Side-chain replacements in a minibinder for a bacteriophage head-tail adaptor

The target is a bacteriophage head-tail adaptor from Clostridium.

Target sequence: MDLNTRIDFIIEKNITDEDGFDISTKEVVYSCWANRKVLSASKEFLSSGTDNYKEVVSFGVRYCPFTSELDSLSYKIKHKGKTYNIIQVDDTSKDFIYFKGENVNGQ

Starting binder sequence: NLSKKEKLKILKEKRETLNKIDDLLYEMKKKEESKEKKEEIEKQIEEVESLLFELHYEFVKVIFEN

All structures and binding outcomes here are computed predictions, with no experiment behind them.

Variant 1. The baseline is the best binder so far, initially the starting sequence. Is the predicted effect of the binder replacements Y26M, I45D and F53I on affinity enhancing, neutral or detrimental? Result: Strongly detrimental, so the baseline stands. In the baseline, Y26 rests against target W33 and hydrogen-bonds to target R62, I45 grazes R62, and F53 covers target Y30, C64, P65 and F66. The variant cannot be placed reliably on the target. Losing two aromatic rings may matter, but no single replacement can be blamed.

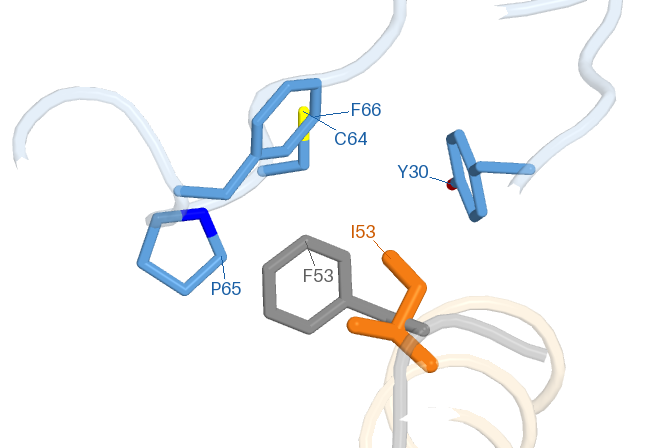
F53I beside target Y30, C64, P65 and F66, with the variant laid onto the earlier design's pose and the old side chain in gray, the new in orange and target residues in blue. Each close-up shows one of several predicted models, with close polar atoms joined by dashes; the text counts only contacts that most of the models share.

Variant 2. Is predicted binding diminished in the N19Q, D22V, E46K variant? Result: Yes, greatly, and it is discarded. Again the model finds no dependable binding arrangement. In the baseline, N19 brushes target R6 and S31, D22 forms a salt bridge with R6, and E46 lies just within reach of target R62. Removing an acid beside one arginine and putting a positive charge near another plausibly makes a poor electrostatic match.

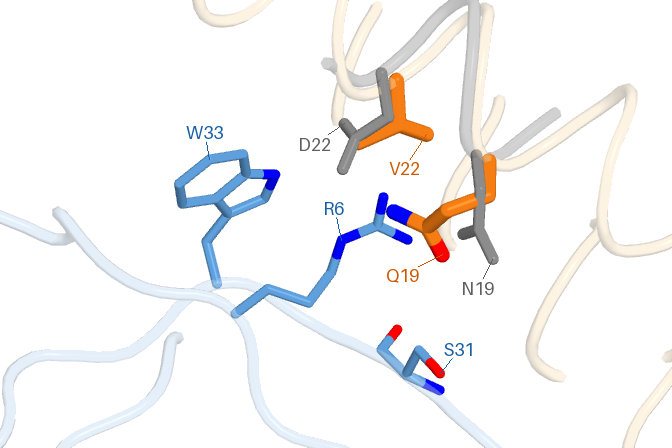
N19Q and D22V with target R6, S31 and W33.

Variant 3. Is complex formation predicted to be favoured or disfavoured by Y26Q, E42Q and I63L? Result: Disfavoured, and the baseline is kept. Q26 still meets target W33 but lacks the tyrosine's hydrogen bond to target R62, and uncharged Q42 gives up the salt bridge to that arginine. L63 preserves the isoleucine's contact with target E27 and backbone hydrogen bond to target K13. The weakened polar contacts with R62 are one possible cause.

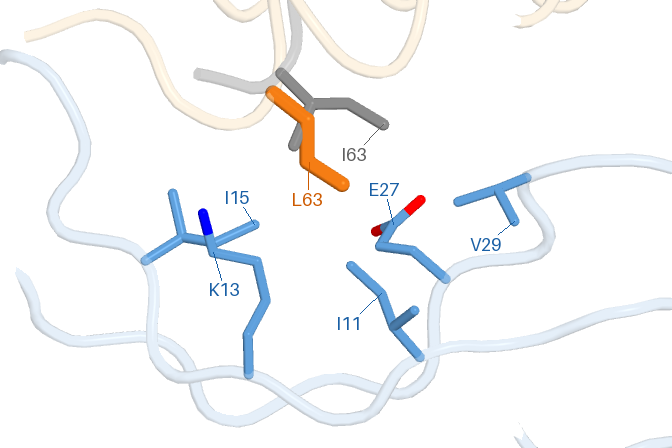
I63L with target I11, K13, I15, E27 and V29.

Variant 4. With F53V and F59L, would the binder be expected to hold the target more firmly? Result: No, less firmly, so the baseline is unchanged. Both replacements trade a helix 2 ring for a smaller aliphatic group. V53 keeps target Y30, C64 and P65 but no longer reaches F66, while L59 only skims target V29, where F59 sat snugly. Binder V60 picks up V29, apparently without making up for the lost hydrophobic contact.

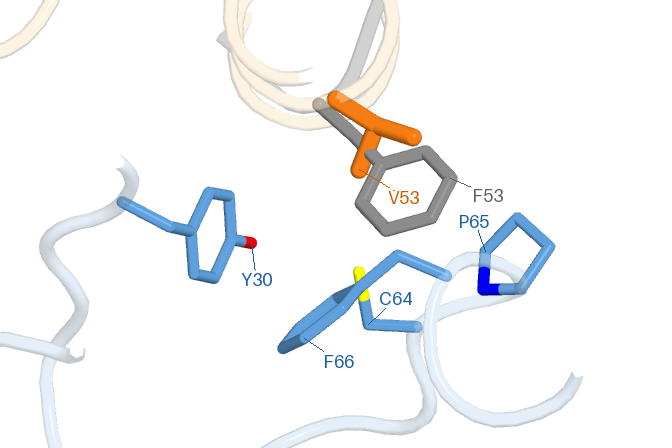
F53V with target Y30, C64, P65 and F66.

Variant 5. Classify the predicted effect of K4R, R15Q and Y57K on affinity: enhancing, neutral or detrimental? Result: Neutral, and the baseline stays. Binder K4 sat near the like charge of target K13, whereas R4 leans on target I15. K57 keeps little of the tyrosine's contact with target E69. Q15 reproduces both the arginine's packing against target V28 and its hydrogen bond to the V28 backbone, suggesting that this job needs a hydrogen-bond donor more than a charge.

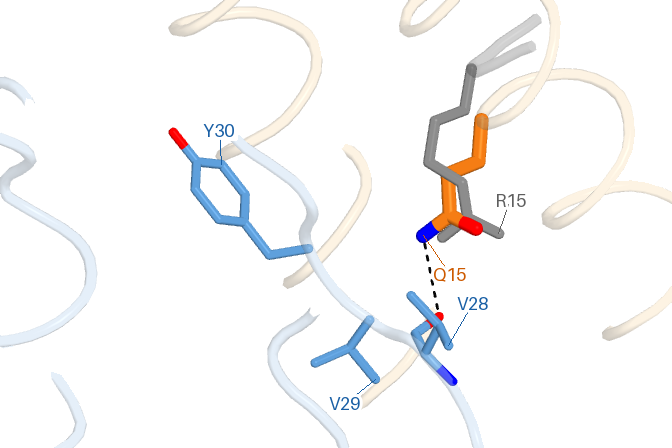
R15Q with target V28, V29 and Y30.

Variant 6. Does the model show diminished binding for the E42M, I63V variant? Result: Yes, sharply diminished, and the pair is dropped. M42 lies against target R62 but cannot form the glutamate's salt bridge. V63 retains contact with target E27 and the backbone hydrogen bond to target K13, and adds target I11. The salt bridge is the only evident loss, and the contacts do not readily explain so large a decline.

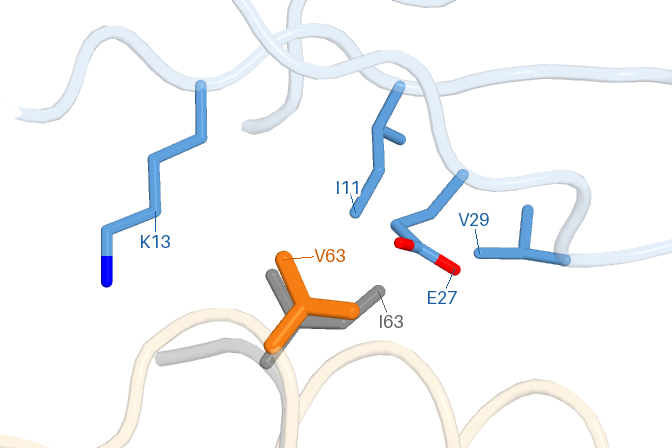
I63V with target I11, K13, E27 and V29.

Variant 7. Do R15V, I45V and I63L favour or disfavour the modelled complex? Result: They strongly disfavour it, leaving the baseline in place. Valine has no side-chain donor for the backbone of target V28, and V15 makes no lasting target contact. L63 now loses target K13 and E27 and only grazes V29, while position 45 stays marginal to target R62. Since L63 kept its contacts in variant 3, losing R15 may loosen this whole end of the interface.

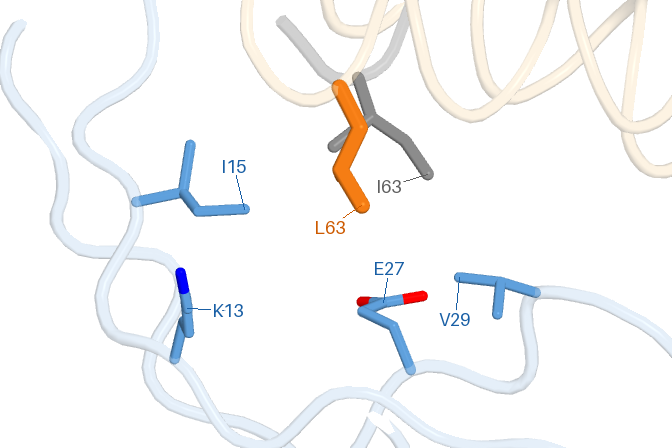
I63L with target K13, I15, E27 and V29.

Variant 8. Would F53V, H56A and F59L give a firmer predicted hold on the target? Result: Yes, firmer, and this becomes the baseline. H56 touched target V29, Y30, F66 and Y75 and hydrogen-bonded to Y75; A56 touches only Y30 and F66. Yet V53 now meets Y30, C64 and F66, L59 sits properly against V29, and binder Y57 gains hydrogen bonds to the backbone of target P65 and F66. Only H56A separates this design from variant 4, so it earns the credit in this combination. The small alanine probably lets helix 2 settle closer.

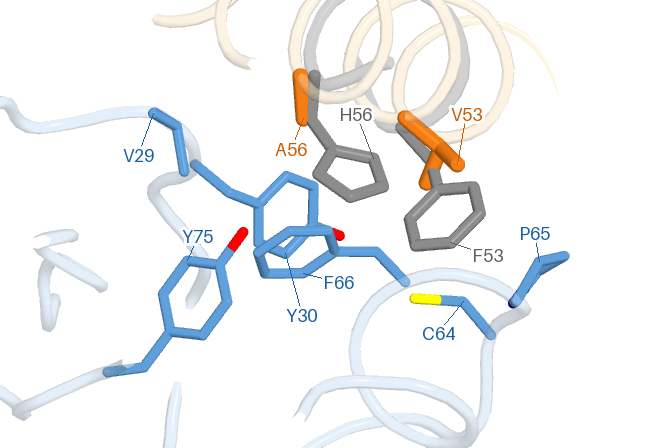
F53V and H56A with target V29, Y30, C64, P65, F66 and Y75.

Variant 9. Are E49Q and V53T enhancing, neutral or detrimental for predicted affinity? Result: Neutral, and neither is adopted. Q49 exchanges the salt bridge to target R62 for a hydrogen bond to target Y30 and contact with C64. T53, similar in shape to valine but polar, shifts from Y30 and C64 toward target P65, keeps F66 and hydrogen-bonds to its backbone. Binder Y57 loses its backbone bonds there, so gains and losses seem to cancel.

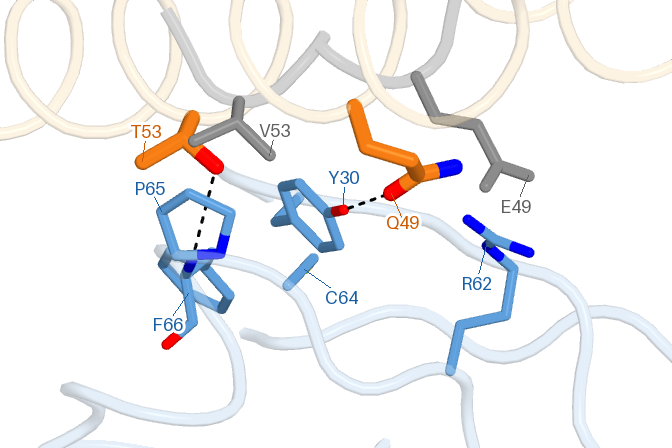
V53T and E49Q with target Y30, R62, C64, P65 and F66.

Variant 10. Is computed binding diminished in the E46D, E49Q variant? Result: No, it is about the same, and the baseline remains. Q49 again leaves target R62 for target Y30 and C64. Meanwhile D46 forms a salt bridge with R62, which the longer E46 hardly reached. The arginine in effect swaps one acidic partner for another, which may explain the even outcome.

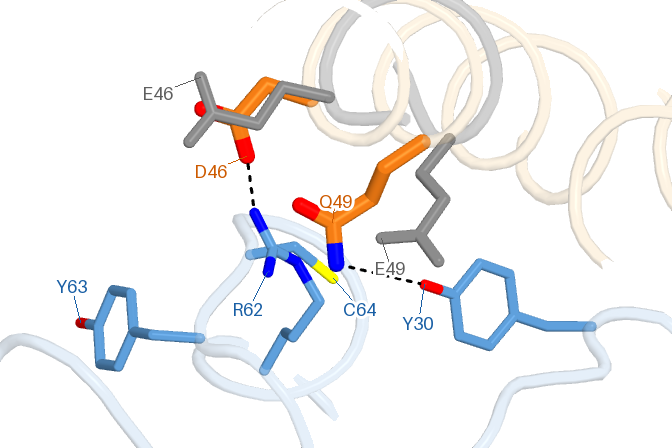
E49Q and E46D with target Y30, R62, Y63 and C64.

Variant 11. Is the complex predicted to be favoured or disfavoured by R15K, E42T and E49D? Result: Disfavoured, so the set is left behind. K15 keeps the charge and still lies along target V28, but the hydrogen bond to its backbone is gone. T42 loses the salt bridge to target R62 and finds no stable partner, whereas D49 preserves its own bridge to R62. Either lost interaction could contribute.

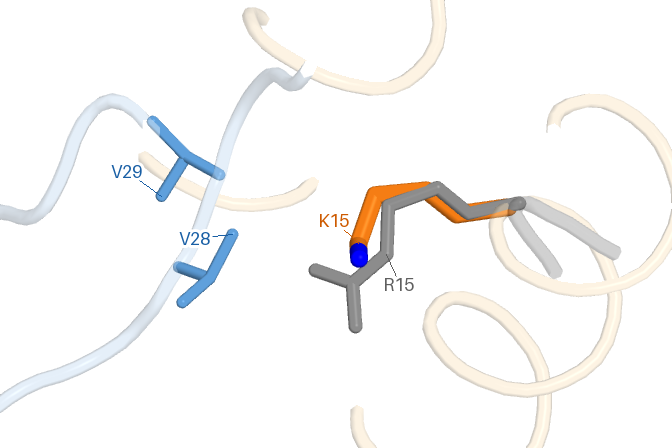
R15K with target V28 and V29.

Variant 12. Would the modelled binder hold on more firmly with V53L and Y57W? Result: No, far less firmly, and the baseline holds. Valine fitted against target Y30, C64 and F66, but L53 only brushes Y30 and P65. W57 lies against target E69 and L70 without the tyrosine's hydrogen bonds to E69 and the P65 and F66 backbone. Binder A56 also loses F66, suggesting that the added bulk pushes helix 2 off this patch.

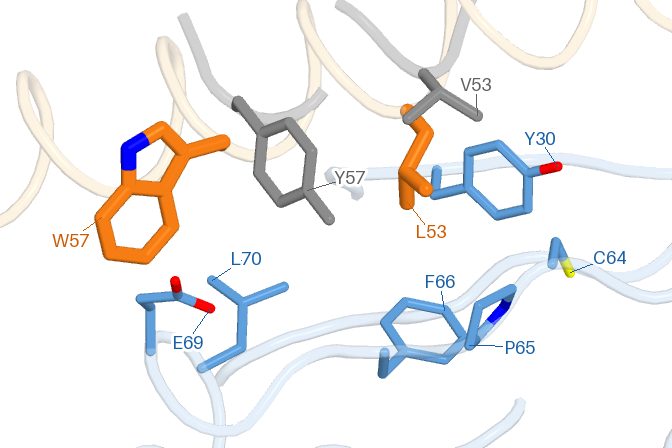
Y57W and V53L with target Y30, C64, P65, F66, E69 and L70.

Variant 13. How do K12R, E42M and L59F affect predicted affinity: are they enhancing, neutral or detrimental? Result: Neutral, with no change of baseline. R12 maintains the salt bridge to target E27, and F59 touches E27 as well as target V29. M42 trades its salt bridge for simple contact with target R62, and binder Y57 loses its hold on target P65 and F66. E42M is tolerated in this setting, which cautions against blaming it alone for variant 6.

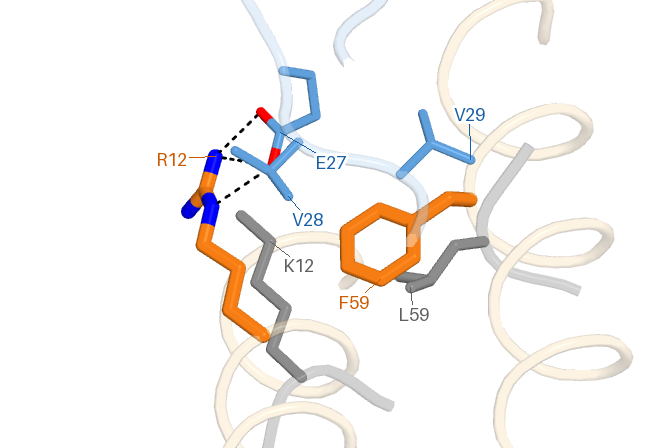
L59F and K12R with target E27, V28 and V29.

Variant 14. Is binding expected to be diminished in the R15V, E49F, A56L variant? Result: Yes, severely, and it is set aside. V15 loses target V28, and F49 gives up the salt bridge to target R62 for glancing contacts with Y30, R62 and Y63. L56 adds target V29 to the alanine's Y30 and F66. Binder D22 switches from target R6 to R62, and E42 loses R62, hinting that the binder has shifted on the surface.

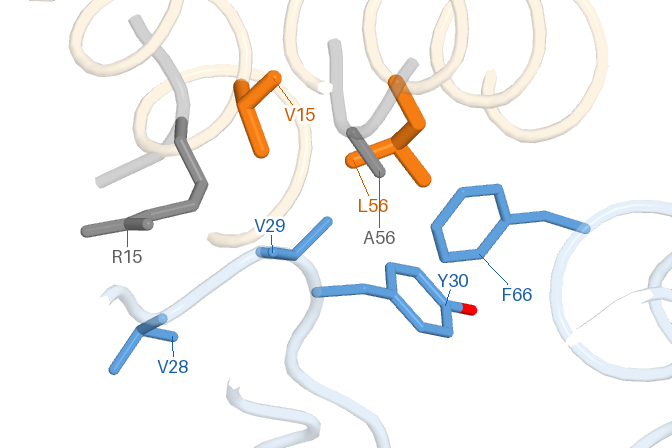
A56L and R15V with target V28, V29, Y30 and F66.

Variant 15. Do the predictions have complex formation favoured or disfavoured by D22Q and E46D? Result: Favoured, and both enter the baseline. Q22 hydrogen-bonds to target R6 in place of the salt bridge, and binder N19 gains a hydrogen bond to R6 too. D46 turns a marginal contact with target R62 into a salt bridge, and, unlike in variant 10, E49 keeps its own. A fuller set of acids around R62 may help, though neither replacement is tested alone.

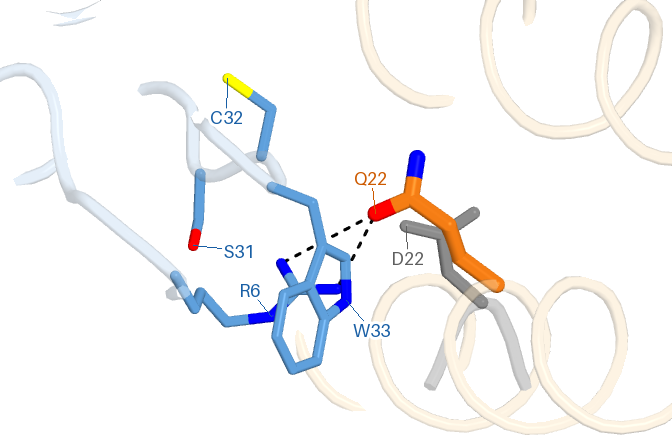
D22Q with target R6, S31, C32 and W33.

Variant 16. With E42F and E49I, would the predicted grip on the target be firmer? Result: No, it is less firm, and the glutamates stay. F42 and I49 both lie against target R62, and I49 keeps the contact with target C64, but neither can form a salt bridge. Hydrophobic contact seems a poor substitute when these acids are removed together.

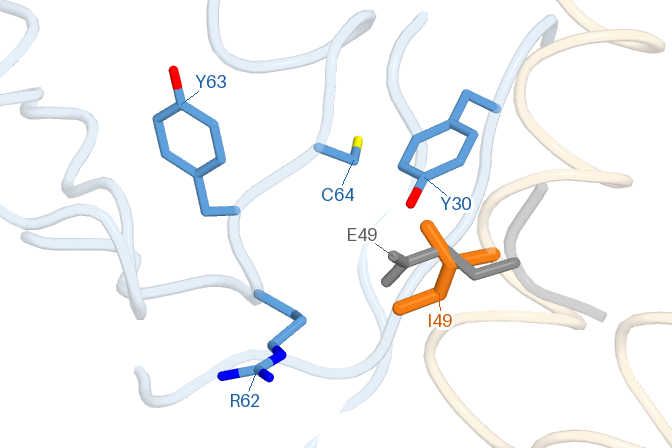
E49I with target Y30, R62, Y63 and C64.

Variant 17. Classify R15W with Y57M by their predicted effect on affinity: enhancing, neutral or detrimental? Result: Detrimental, so neither is carried forward. W15 covers target V28 without bonding to its backbone. M57 touches target E69 but loses the tyrosine's contact with F66 and its hydrogen bonds to E69 and the P65 backbone. The salt bridge from binder E42 to target R62 also disappears. These polar losses plausibly add up.

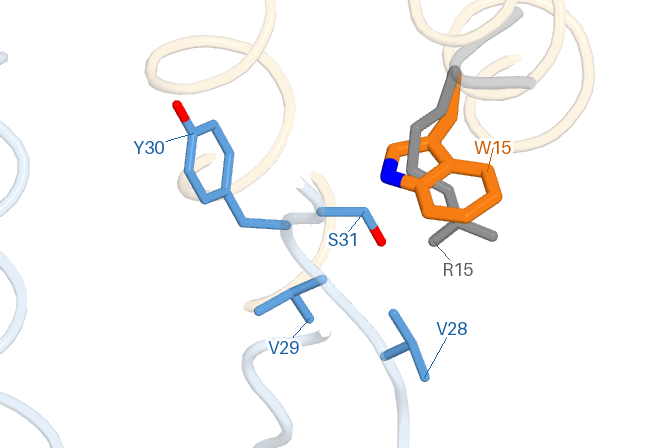
R15W with target V28, V29, Y30 and S31.

Variant 18. Is modelled binding diminished in the D46N, V53S variant? Result: No, it is essentially undiminished, and the baseline is retained. N46 holds target R62 by a hydrogen bond instead of a salt bridge. S53 leaves target C64 for P65, keeps F66 and hydrogen-bonds to its backbone, much as threonine did. A small polar residue appears to fit here.

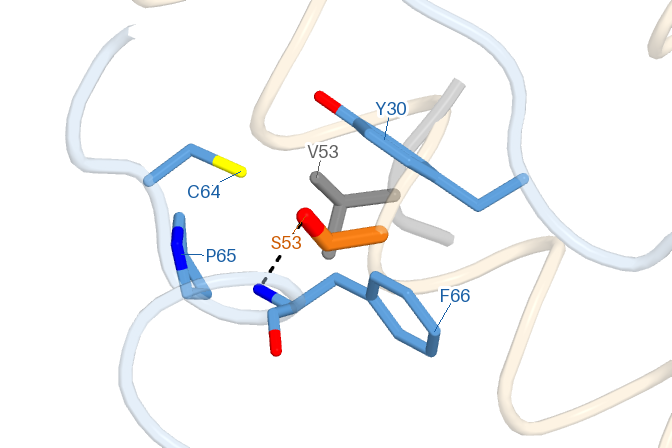
V53S with target Y30, C64, P65 and F66.

Variant 19. Is formation of the complex expected to be favoured or disfavoured by K4Y and V53M? Result: Heavily disfavoured, and the baseline stands. Y4 removes the like charge near target K13 but makes no persistent contact. M53 keeps target C64 and swaps F66 for P65, while binder Y57 loses its bond to the P65 backbone. As with leucine, a longer side chain may crowd this spot, although K4Y could share the blame.

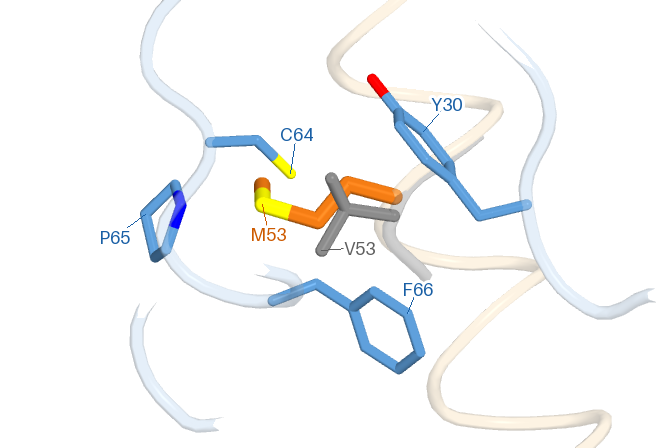
V53M with target Y30, C64, P65 and F66.

The best design overall is variant 15, which carries D22Q, E46D, F53V, H56A and F59L. Its interface is modelled with confidence, and its predicted binding is far better than that of the starting binder.

Final binder sequence: NLSKKEKLKILKEKRETLNKIQDLLYEMKKKEESKEKKEEIEKQIDEVESLLVELAYELVKVIFEN

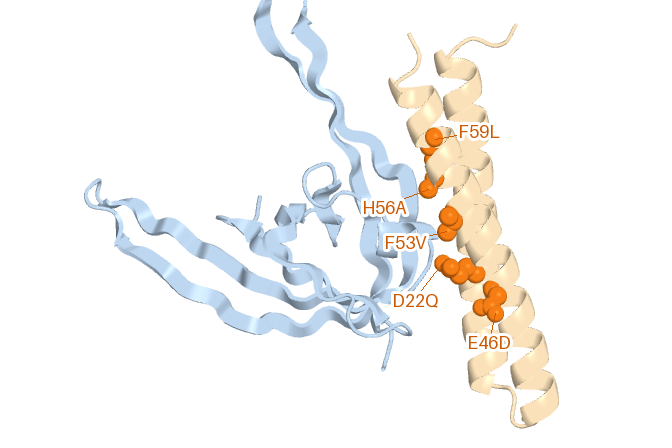
The whole final complex, with the target in pale blue, the binder in pale orange and side chains that differ from the start as orange spheres.

What does this target want from a binder? Against target Y30, C64, P65 and F66, the predictions favour compact residues on helix 2: alanine at binder position 56 and valine at 53, where serine and threonine are also tolerated. Beside them, binder L52 meets Y30, and Y57 offers a ring to F66 and hydrogen bonds to P65 and E69. Hydrophobic binder residues 59, 60, 63 and 64 cover the target strands around I11, E27 and V29.

Around target R62, the predictions favour acids at binder positions 42, 46 and 49, though a single one can sometimes be spared. On helix 1, they favour arginine or glutamine at 15 to bond to the target V28 backbone. The best design also has a basic residue at 12 facing target E27, polar N19, Q22 and D23 around target R6, and Y26 against target W33.

The predictions argue against leucine or methionine at 53 once 56 is alanine, against residues at 15 that lose the backbone bond, and against making both 42 and 49 hydrophobic. These lessons are inferences, since every variant combines replacements.